The target is a P-II family nitrogen regulator from Methanobacteriales; the sequence used may be a single domain of it.

Target sequence: MKVHLRVFVEVENLGRVMNILADEGVTGFYIVEYKGVSPTEWRGFSIKEDPESAISLIHDYARDAVLVCSVVDEELVEPIVARFSRELGDEKYTIIEIPIRRIIVNSPPE
Starting binder, a 90-residue minibinder: DLEFAYKLIELLEKADDEESQELAEELKEELEEMKEEGFSDEEIAAFFFLKASSGVNNKEVLREAAQLFLEYLRNGGSFVLSGVTFVFVQ

The two are predicted to dock like this:
Amino acid sequence: MKVHLRVFVEVENLGRVMNILADEGVTGFYIVEYKGVSPTEWRGFSIKEDPESAISLIHDYARDAVLVCSVVDEELVEPIVARFSRELGDEKYTIIEIPIRRIIVNSPPE
Amino acid sequence: DLEFAYKLIELLEKADDEESQELAEELKEELEEMKEEGFSDEEIAAFFFLKASSGVNNKEVLREAAQLFLEYLRNGGSFVLSGVTFVFVQ
Repeated sequence: MKVHLRVFVEVENLGRVMNILADEGVTGFYIVEYKGVSPTEWRGFSIKEDPESAISLIHDYARDAVLVCSVVDEELVEPIVARFSRELGDEKYTIIEIPIRRIIVNSPPE
Repeated sequence: DLEFAYKLIELLEKADDEESQELAEELKEELEEMKEEGFSDEEIAAFFFLKASSGVNNKEVLREAAQLFLEYLRNGGSFVLSGVTFVFVQ
């Protein structure tokens, strides 16, 4: 059975995530760049009064982060999660496991 | 194209910590060895990034290395790990 893993980490941890996935037998993943803002760090101010400053400050608070996604056999999930706990236990990360109802793959020859 | 490998070596050489500088020297030697053994540029890119990521403890260096790797991917770079080719998909 296949599941969709979504791994959110700060950009400096990208290589360690790739190492974990590869070592645990993941044969494919993709990387998405994004910016994240924590609600507890959001200080908010009136956009009506100074929208350019408000927008710039939001951008400055955003952290460079990556989302690493892979479709994996479900039996790989617990070993992967254990590696994150052992090796990235002091790092910020989020792992979301999404059950996949159906996968359809079209692989034309050549 | 070995541009990523060369840029990563330069990044590590210019880092403030001795461990990164020592890794840069190690990677220079390994680059010549891997080229002599016939490794592809894509295999070298993967090896270099993953080795740096496991061998460096300086978060600033790790951040810069990841940014270099992401730039390499954005510019159409690919990498090969264990015989499987990975490409960047936005």

Every structure and every effect on binding described here is computed, a reasonable guess from a structure prediction model and not a laboratory measurement.

Trial 1 makes two swaps in the starting binder, F48L + V84T. Binder F48 sits in helix 3 with no lasting contact to the target, and V84, in strand 2, only grazes target T27. The pair is predicted to leave binding essentially unchanged, so the starting design remains the running best. L48 still touches nothing, T84 grazes target T27 and G28, and binder L81 lets go of target A22. Neither position carries much contact before or after, which probably explains the flat result.

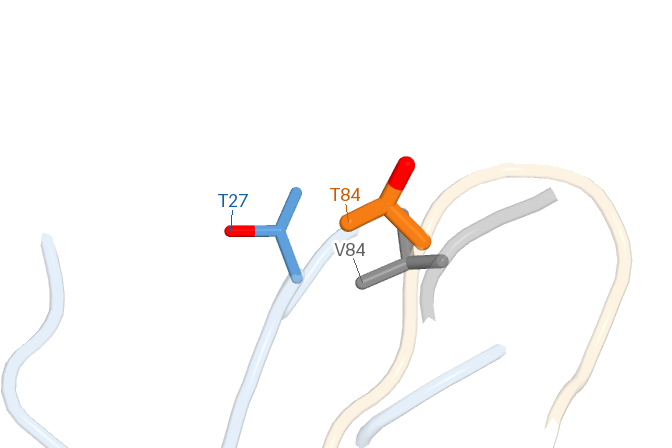
V84T in close-up, with the old side chain gray, the new one orange and target T27 blue. In every panel, a dashed line is a polar contact in that particular model; a bond that most other predictions lack is treated as absent in the text.

Trial 2 combines F49E + L70A + F79L + L81E. In the running best, F49 (helix 3) nestles against target L14, G15 and M18; L70 (helix 4) against L14 and E33; F79 (strand 1) against M18 and F29; and L81 (strand 1) against A22. Together the four swaps are predicted to impair binding severely, and none is kept. The model no longer places the binder with confidence, so no new contacts can be read. A likely reason is that the set removes much nonpolar surface and adds two negative charges, though the blame can't be divided among the four.

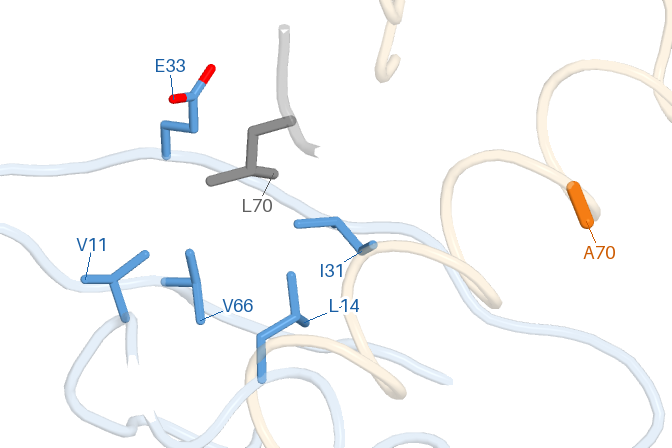
L70A laid onto the earlier design's pose, near target V11, L14, I31, E33 and V66.

Trial 3 tests R63I + F86D. R63, in helix 4, lies against target V11 and E12 and forms salt bridges with E12 and D64. F86, in strand 2, covers target T27, G28 and F29. This pair is predicted to diminish binding, and the running best stands. I63 still rests on V11 and E12 but has no charge to offer the two acids. D86 keeps only a backbone-to-backbone hydrogen bond with F29. Nearby, binder K59 trades its salt bridge with target E91 for one with E12, and F88 loses I31. Losing a positive charge beside acids and an aromatic ring beside F29 may both matter; the trial doesn't separate them.

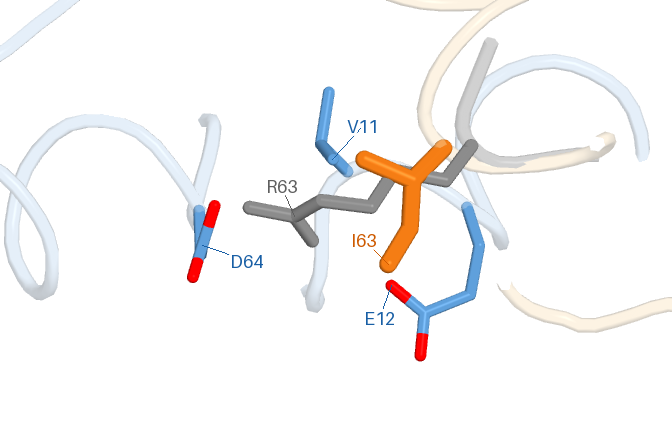
R63I in close-up, with target V11, E12 and D64.

Trial 4 carries S78E + T85R. S78 is in a loop and T85 in strand 2, and neither has a steady contact with the target. Binding is predicted to stay about where it was, and the running best is unchanged. E78 and R85 find no steady partner either, which fits the lack of effect.

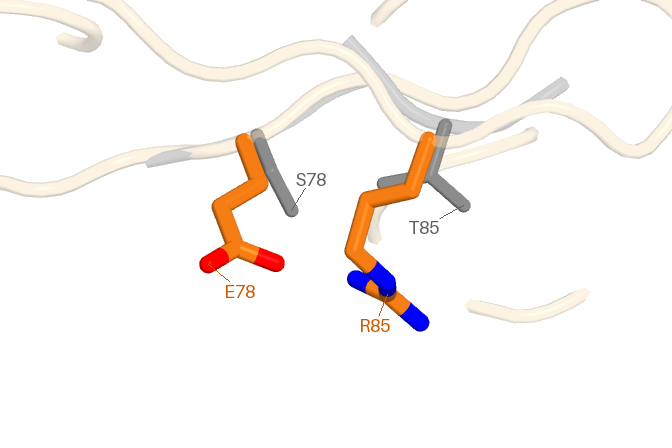
T85R and S78E in close-up, where no target residue is near enough to be drawn.

Trial 5 brings T85R back, now beside a different swap: L81K + T85R. L81 leans on target A22, while T85 again touches nothing steadily. The pair is predicted to improve binding, and both swaps carry forward in a new running best. K81 still lies against A22 and adds a salt bridge with target D23; R85 remains without a steady contact. Binder A66 gains L14, while L50 loses M18. Lysine's positive charge beside an aspartate is the likeliest source of the gain, since T85R showed no benefit in trial 4, but L81K isn't tested alone.

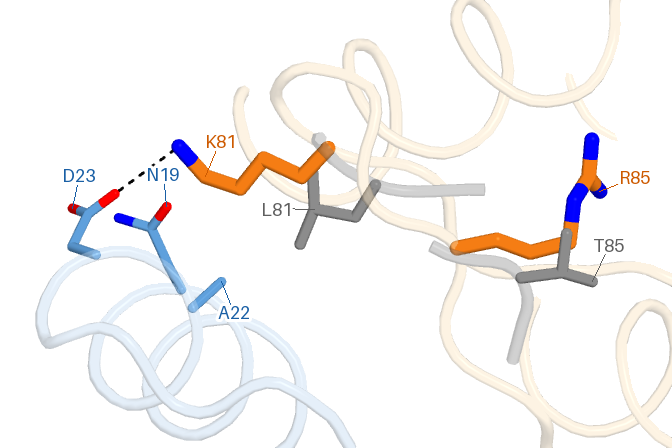
L81K and T85R in close-up, with target N19, A22 and D23.

Trial 6 makes four swaps, K7R + V84T + F86A + F88L. K7, in helix 1, is away from the target. V84 grazes T27, F86 spreads over target A22, V26, T27, G28 and F29, and F88 rests on I31. The set is predicted to stabilize the complex, a plain gain, and all four swaps join the running best. T84 now lies against target A22 and F29, and its side chain hydrogen-bonds to the backbone of V26. A86 keeps only F29, while L88 reaches I31 and E33. R85 gains backbone-to-backbone hydrogen bonds with T27 and F29, and L70 gains V66; A66 loses L14 and K81 loses A22. Perhaps the smaller alanine lets the strand sit closer, but no single swap can claim the credit.

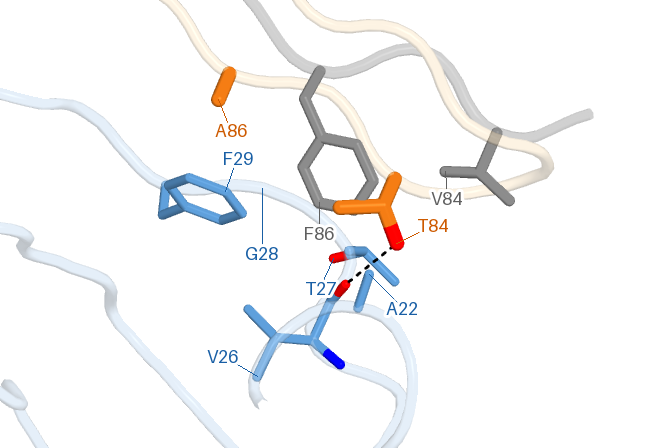
F86A and V84T in close-up, with target A22, V26, T27, G28 and F29.

Trial 7 applies R63F + A66G + R74V + L88A. In the new running best, R63 lies against target V11 and E12, A66 against V11, R74 holds a salt bridge with E33, and L88 covers I31 and E33. The four together are predicted to destabilize the complex badly, so they are dropped. F63 touches V11 and D64, G66 merely skims V11 and L14, V74 reaches nothing, and A88 just brushes I31. Binder Q67 also loses its hydrogen bond to D64, and V87 its backbone hydrogen bond with F29, while L70 picks up V11. The shared loss of positive charge and nonpolar bulk probably contributes, in proportions the trial can't show.

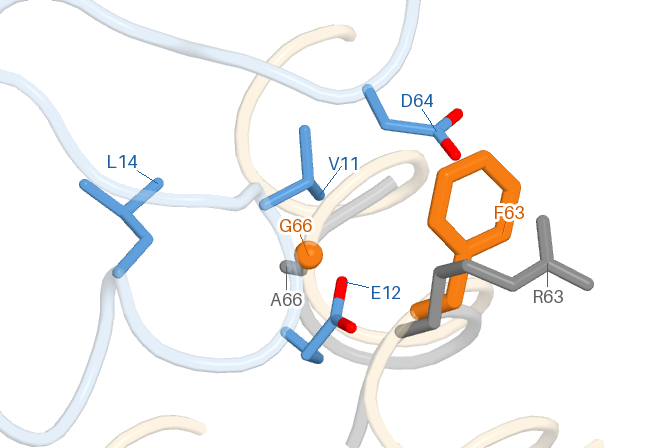
R63F and A66G in close-up, with target V11, E12, L14 and D64.

Trial 8 pairs Q67K + V80S. Q67, in helix 4, hydrogen-bonds to target D64; V80, in strand 1, has no steady contact. No real change in binding is predicted, and the running best holds. K67 replaces the hydrogen bond with a salt bridge to D64, and S80 stays out of reach. L50 gains a backbone hydrogen bond to N19 and V87 touches Y30, while L70 loses V66. Both glutamine and lysine can partner an aspartate, which may be why the exchange is so even.

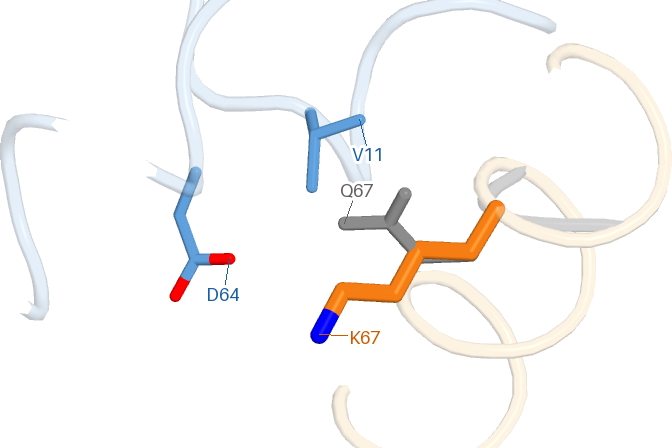
Q67K in close-up, with target V11 and D64.

Trial 9 introduces G83Y + A86M. G83, in a loop, barely meets target T27, and A86 rests on F29. Binding is predicted to diminish greatly, and the running best is kept. Y83 does make contacts of its own: its side chain hydrogen-bonds to the backbone of target A22 and D23 and lies on A22. M86, however, has no steady contact, T84 loses both F29 and its hydrogen bond to V26, and R85 loses its backbone hydrogen bond with T27. The larger side chains probably disturb the neighboring strand, costing more than the tyrosine brings.

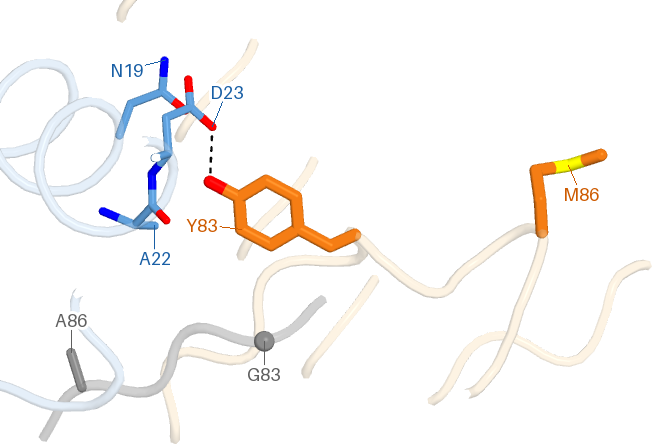
G83Y and A86M, with the old binder laid onto the new pose, near target N19, A22 and D23.

Trial 10 consists of D41E + S54A, both in helix 3 and both without steady target contact beforehand. The prediction is neutral, and the running best doesn't move. E41 and A54 also remain free of the target. D41E keeps the same charge and S54A is a small change, so little difference is expected.

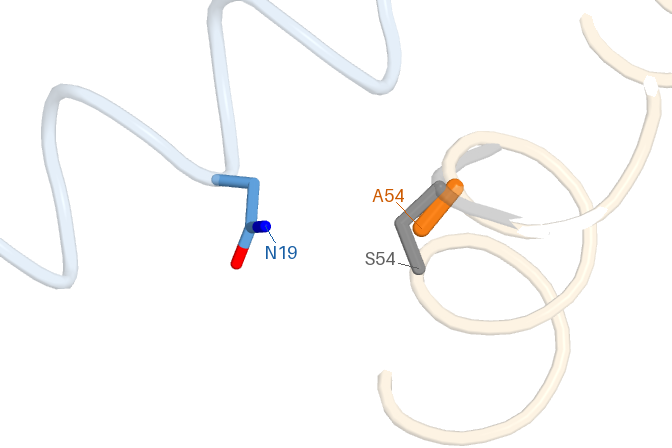
S54A in close-up, with target N19.

Trial 11 assembles F49H + S53L + A66V + T84V. F49 covers target L14, G15 and M18; S53, one turn further along helix 3, meets G15; A66 meets V11; and T84 touches A22 and F29 while its side chain hydrogen-bonds to the backbone of V26. The combination is predicted to impair binding by a wide margin, and the running best remains. The predicted pose is too uncertain for any new contact to be trusted, so the contacts can't explain the loss. Histidine is smaller and more polar than phenylalanine, a plausible handicap against L14 and M18, but the other three swaps may share the blame.

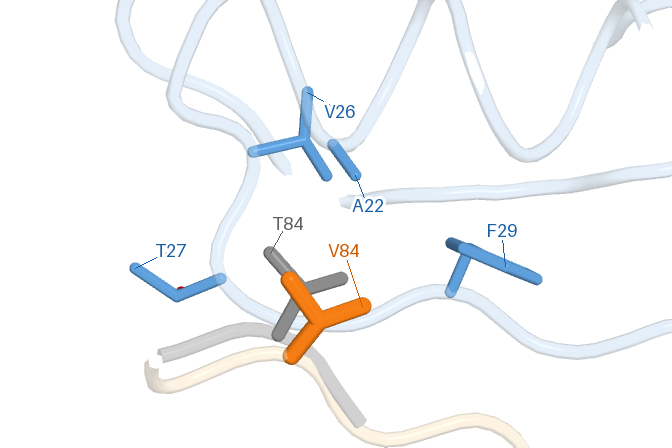
T84V in close-up, with target A22, V26, T27 and F29.

Trial 12 joins two swaps already seen in other company, S54A + S78E. Neither serine has a steady contact with the target. Again binding is predicted to hold level, and the running best carries on as it was. A54 just grazes target N19, and E78 touches nothing. Both positions appear to lie outside the working interface.

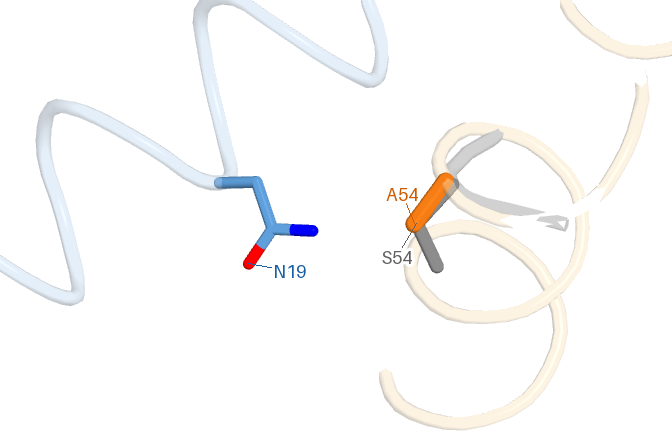
S54A in close-up, with target N19.

Trial 13 changes D1S + Q21R, one in the loop at the start of the chain and the other in helix 2. Both old residues are clear of the target. The swaps are predicted neither to boost nor to diminish binding, and the running best stays. S1 and R21 are equally clear of it, which likely accounts for the result.

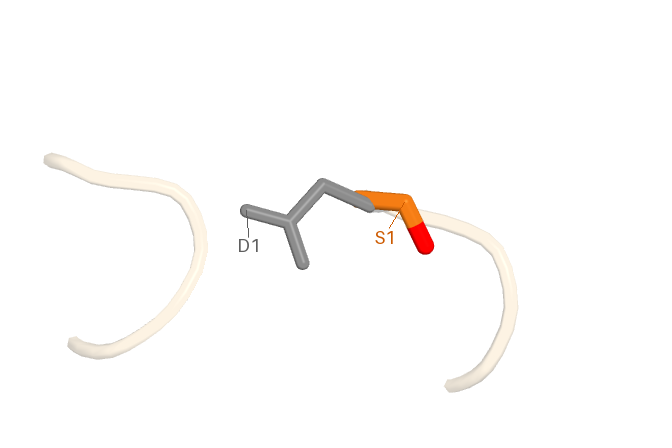
D1S in close-up, where no target residue is near enough to be drawn.

Trial 14 groups A66L + Q67R + F69Y + R85F. A66 touches target V11, Q67 hydrogen-bonds to D64, F69 rests on M18, and R85 pairs backbone to backbone with T27 and F29. This set is predicted to diminish binding, so the running best is retained. L66 reaches V11 and L14, but R67 finds no steady partner and Y69 only skims M18. F85 keeps both backbone hydrogen bonds. Elsewhere F49 loses L14, K59 loses its salt bridge with E91, and R63 loses V11. The bulkier side chains on helix 4 may push it out of place, though the trial doesn't isolate them.

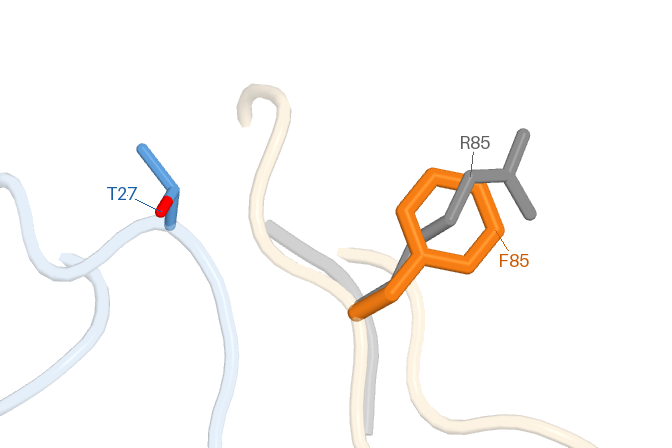
R85F in close-up, with target T27.

Trial 15 puts together R63M + R85T + L88R + V89L. R63 lies on target V11 and E12; R85 pairs through its backbone with T27 and F29; L88 covers I31 and E33; and V89 touches Y30 and pairs through its backbone with I31. The predicted effect is a large loss of binding, and the running best survives. M63 still meets V11 and E12, and adds D64. T85 keeps its backbone hydrogen bond with T27 and adds one from its side chain to the same residue's backbone, but loses F29. R88 retains only a backbone hydrogen bond with I31, while L89 takes over I31 and E33. The strand's altered pairing is a likely cost, but which swap brings it about is unclear.

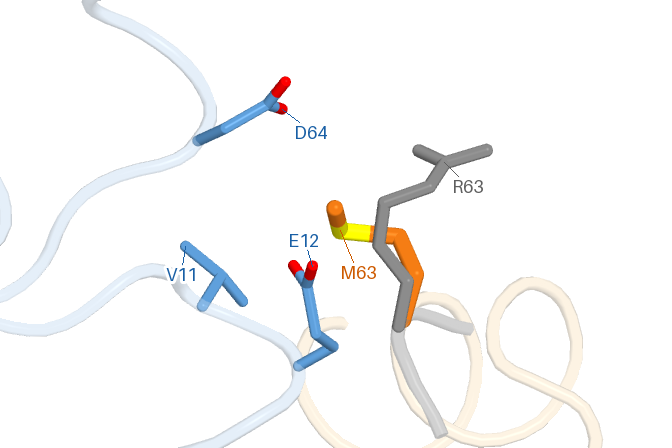
R63M in close-up, with target V11, E12 and D64.

Trial 16 tries Q67L + L88P. Q67 hydrogen-bonds to target D64, and L88 lies over I31 and E33. Binding is predicted to suffer heavily, and neither swap is adopted. L67 only grazes V11, and P88 has no steady contact. V87 and V89 both lose their backbone hydrogen bonds with I31, although K81 regains A22. Proline fits poorly within a paired strand, so L88P is the likelier culprit, with Q67L not cleared.

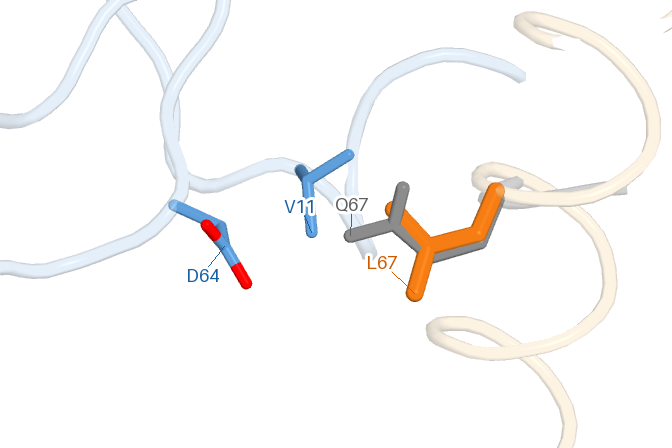
Q67L in close-up, with target V11 and D64.

The overall best is the design from trial 6, which differs from the start by K7R, L81K, V84T, T85R, F86A and F88L and is predicted to bind far better than it.

Final binder: DLEFAYRLIELLEKADDEESQELAEELKEELEEMKEEGFSDEEIAAFFFLKASSGVNNKEVLREAAQLFLEYLRNGGSFVKSGTRAVLVQ

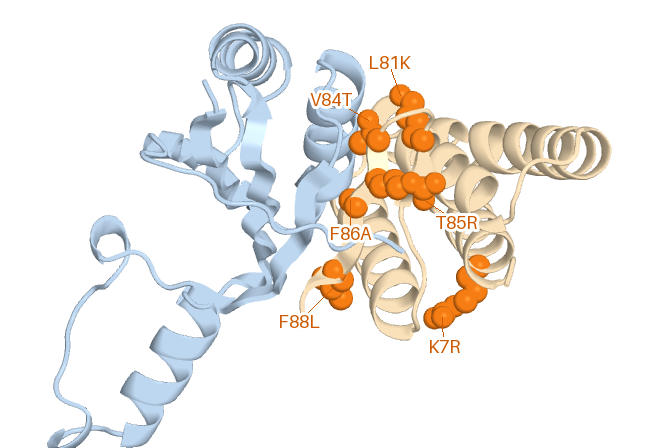
The whole final complex, with the target pale blue, the binder pale orange and the side chains that differ from the start as orange spheres.

Taken together, the predictions favor a binder that meets this target with a nonpolar core, positive charges around it and a well-paired strand. F49, F69, L70 and F79 supply the core against target L14, M18, F29 and their neighbors; swaps there appear only in losing sets, so they are best left large and nonpolar, though none was tested alone. Position 66 seems to want a small alanine, since glycine, valine and leucine all sit in losing sets.

Target E12, D23, E33, D64 and E91 favor positive or hydrogen-bonding partners. Lysine suits position 81 beside D23, whereas glutamate there belongs to a badly losing set. R74 and K59 are worth keeping for E33 and E91. R63 is also the safer choice, as isoleucine, phenylalanine and methionine all accompany losses. At position 67, glutamine and lysine look interchangeable, while arginine and leucine lose D64.

Along strand 2, threonine at 84 and alanine at 86 belong to the best design, and the backbone pairing of residues 85, 87 and 89 deserves protection. Position 88 favors leucine: alanine, arginine and proline each come with a large predicted loss. The things to avoid are negative charge at 81 or 86, bulk at 83 and 86 together, and proline in the strand. Changes at 41, 54 and 78, which lie off the interface, can be expected to matter little.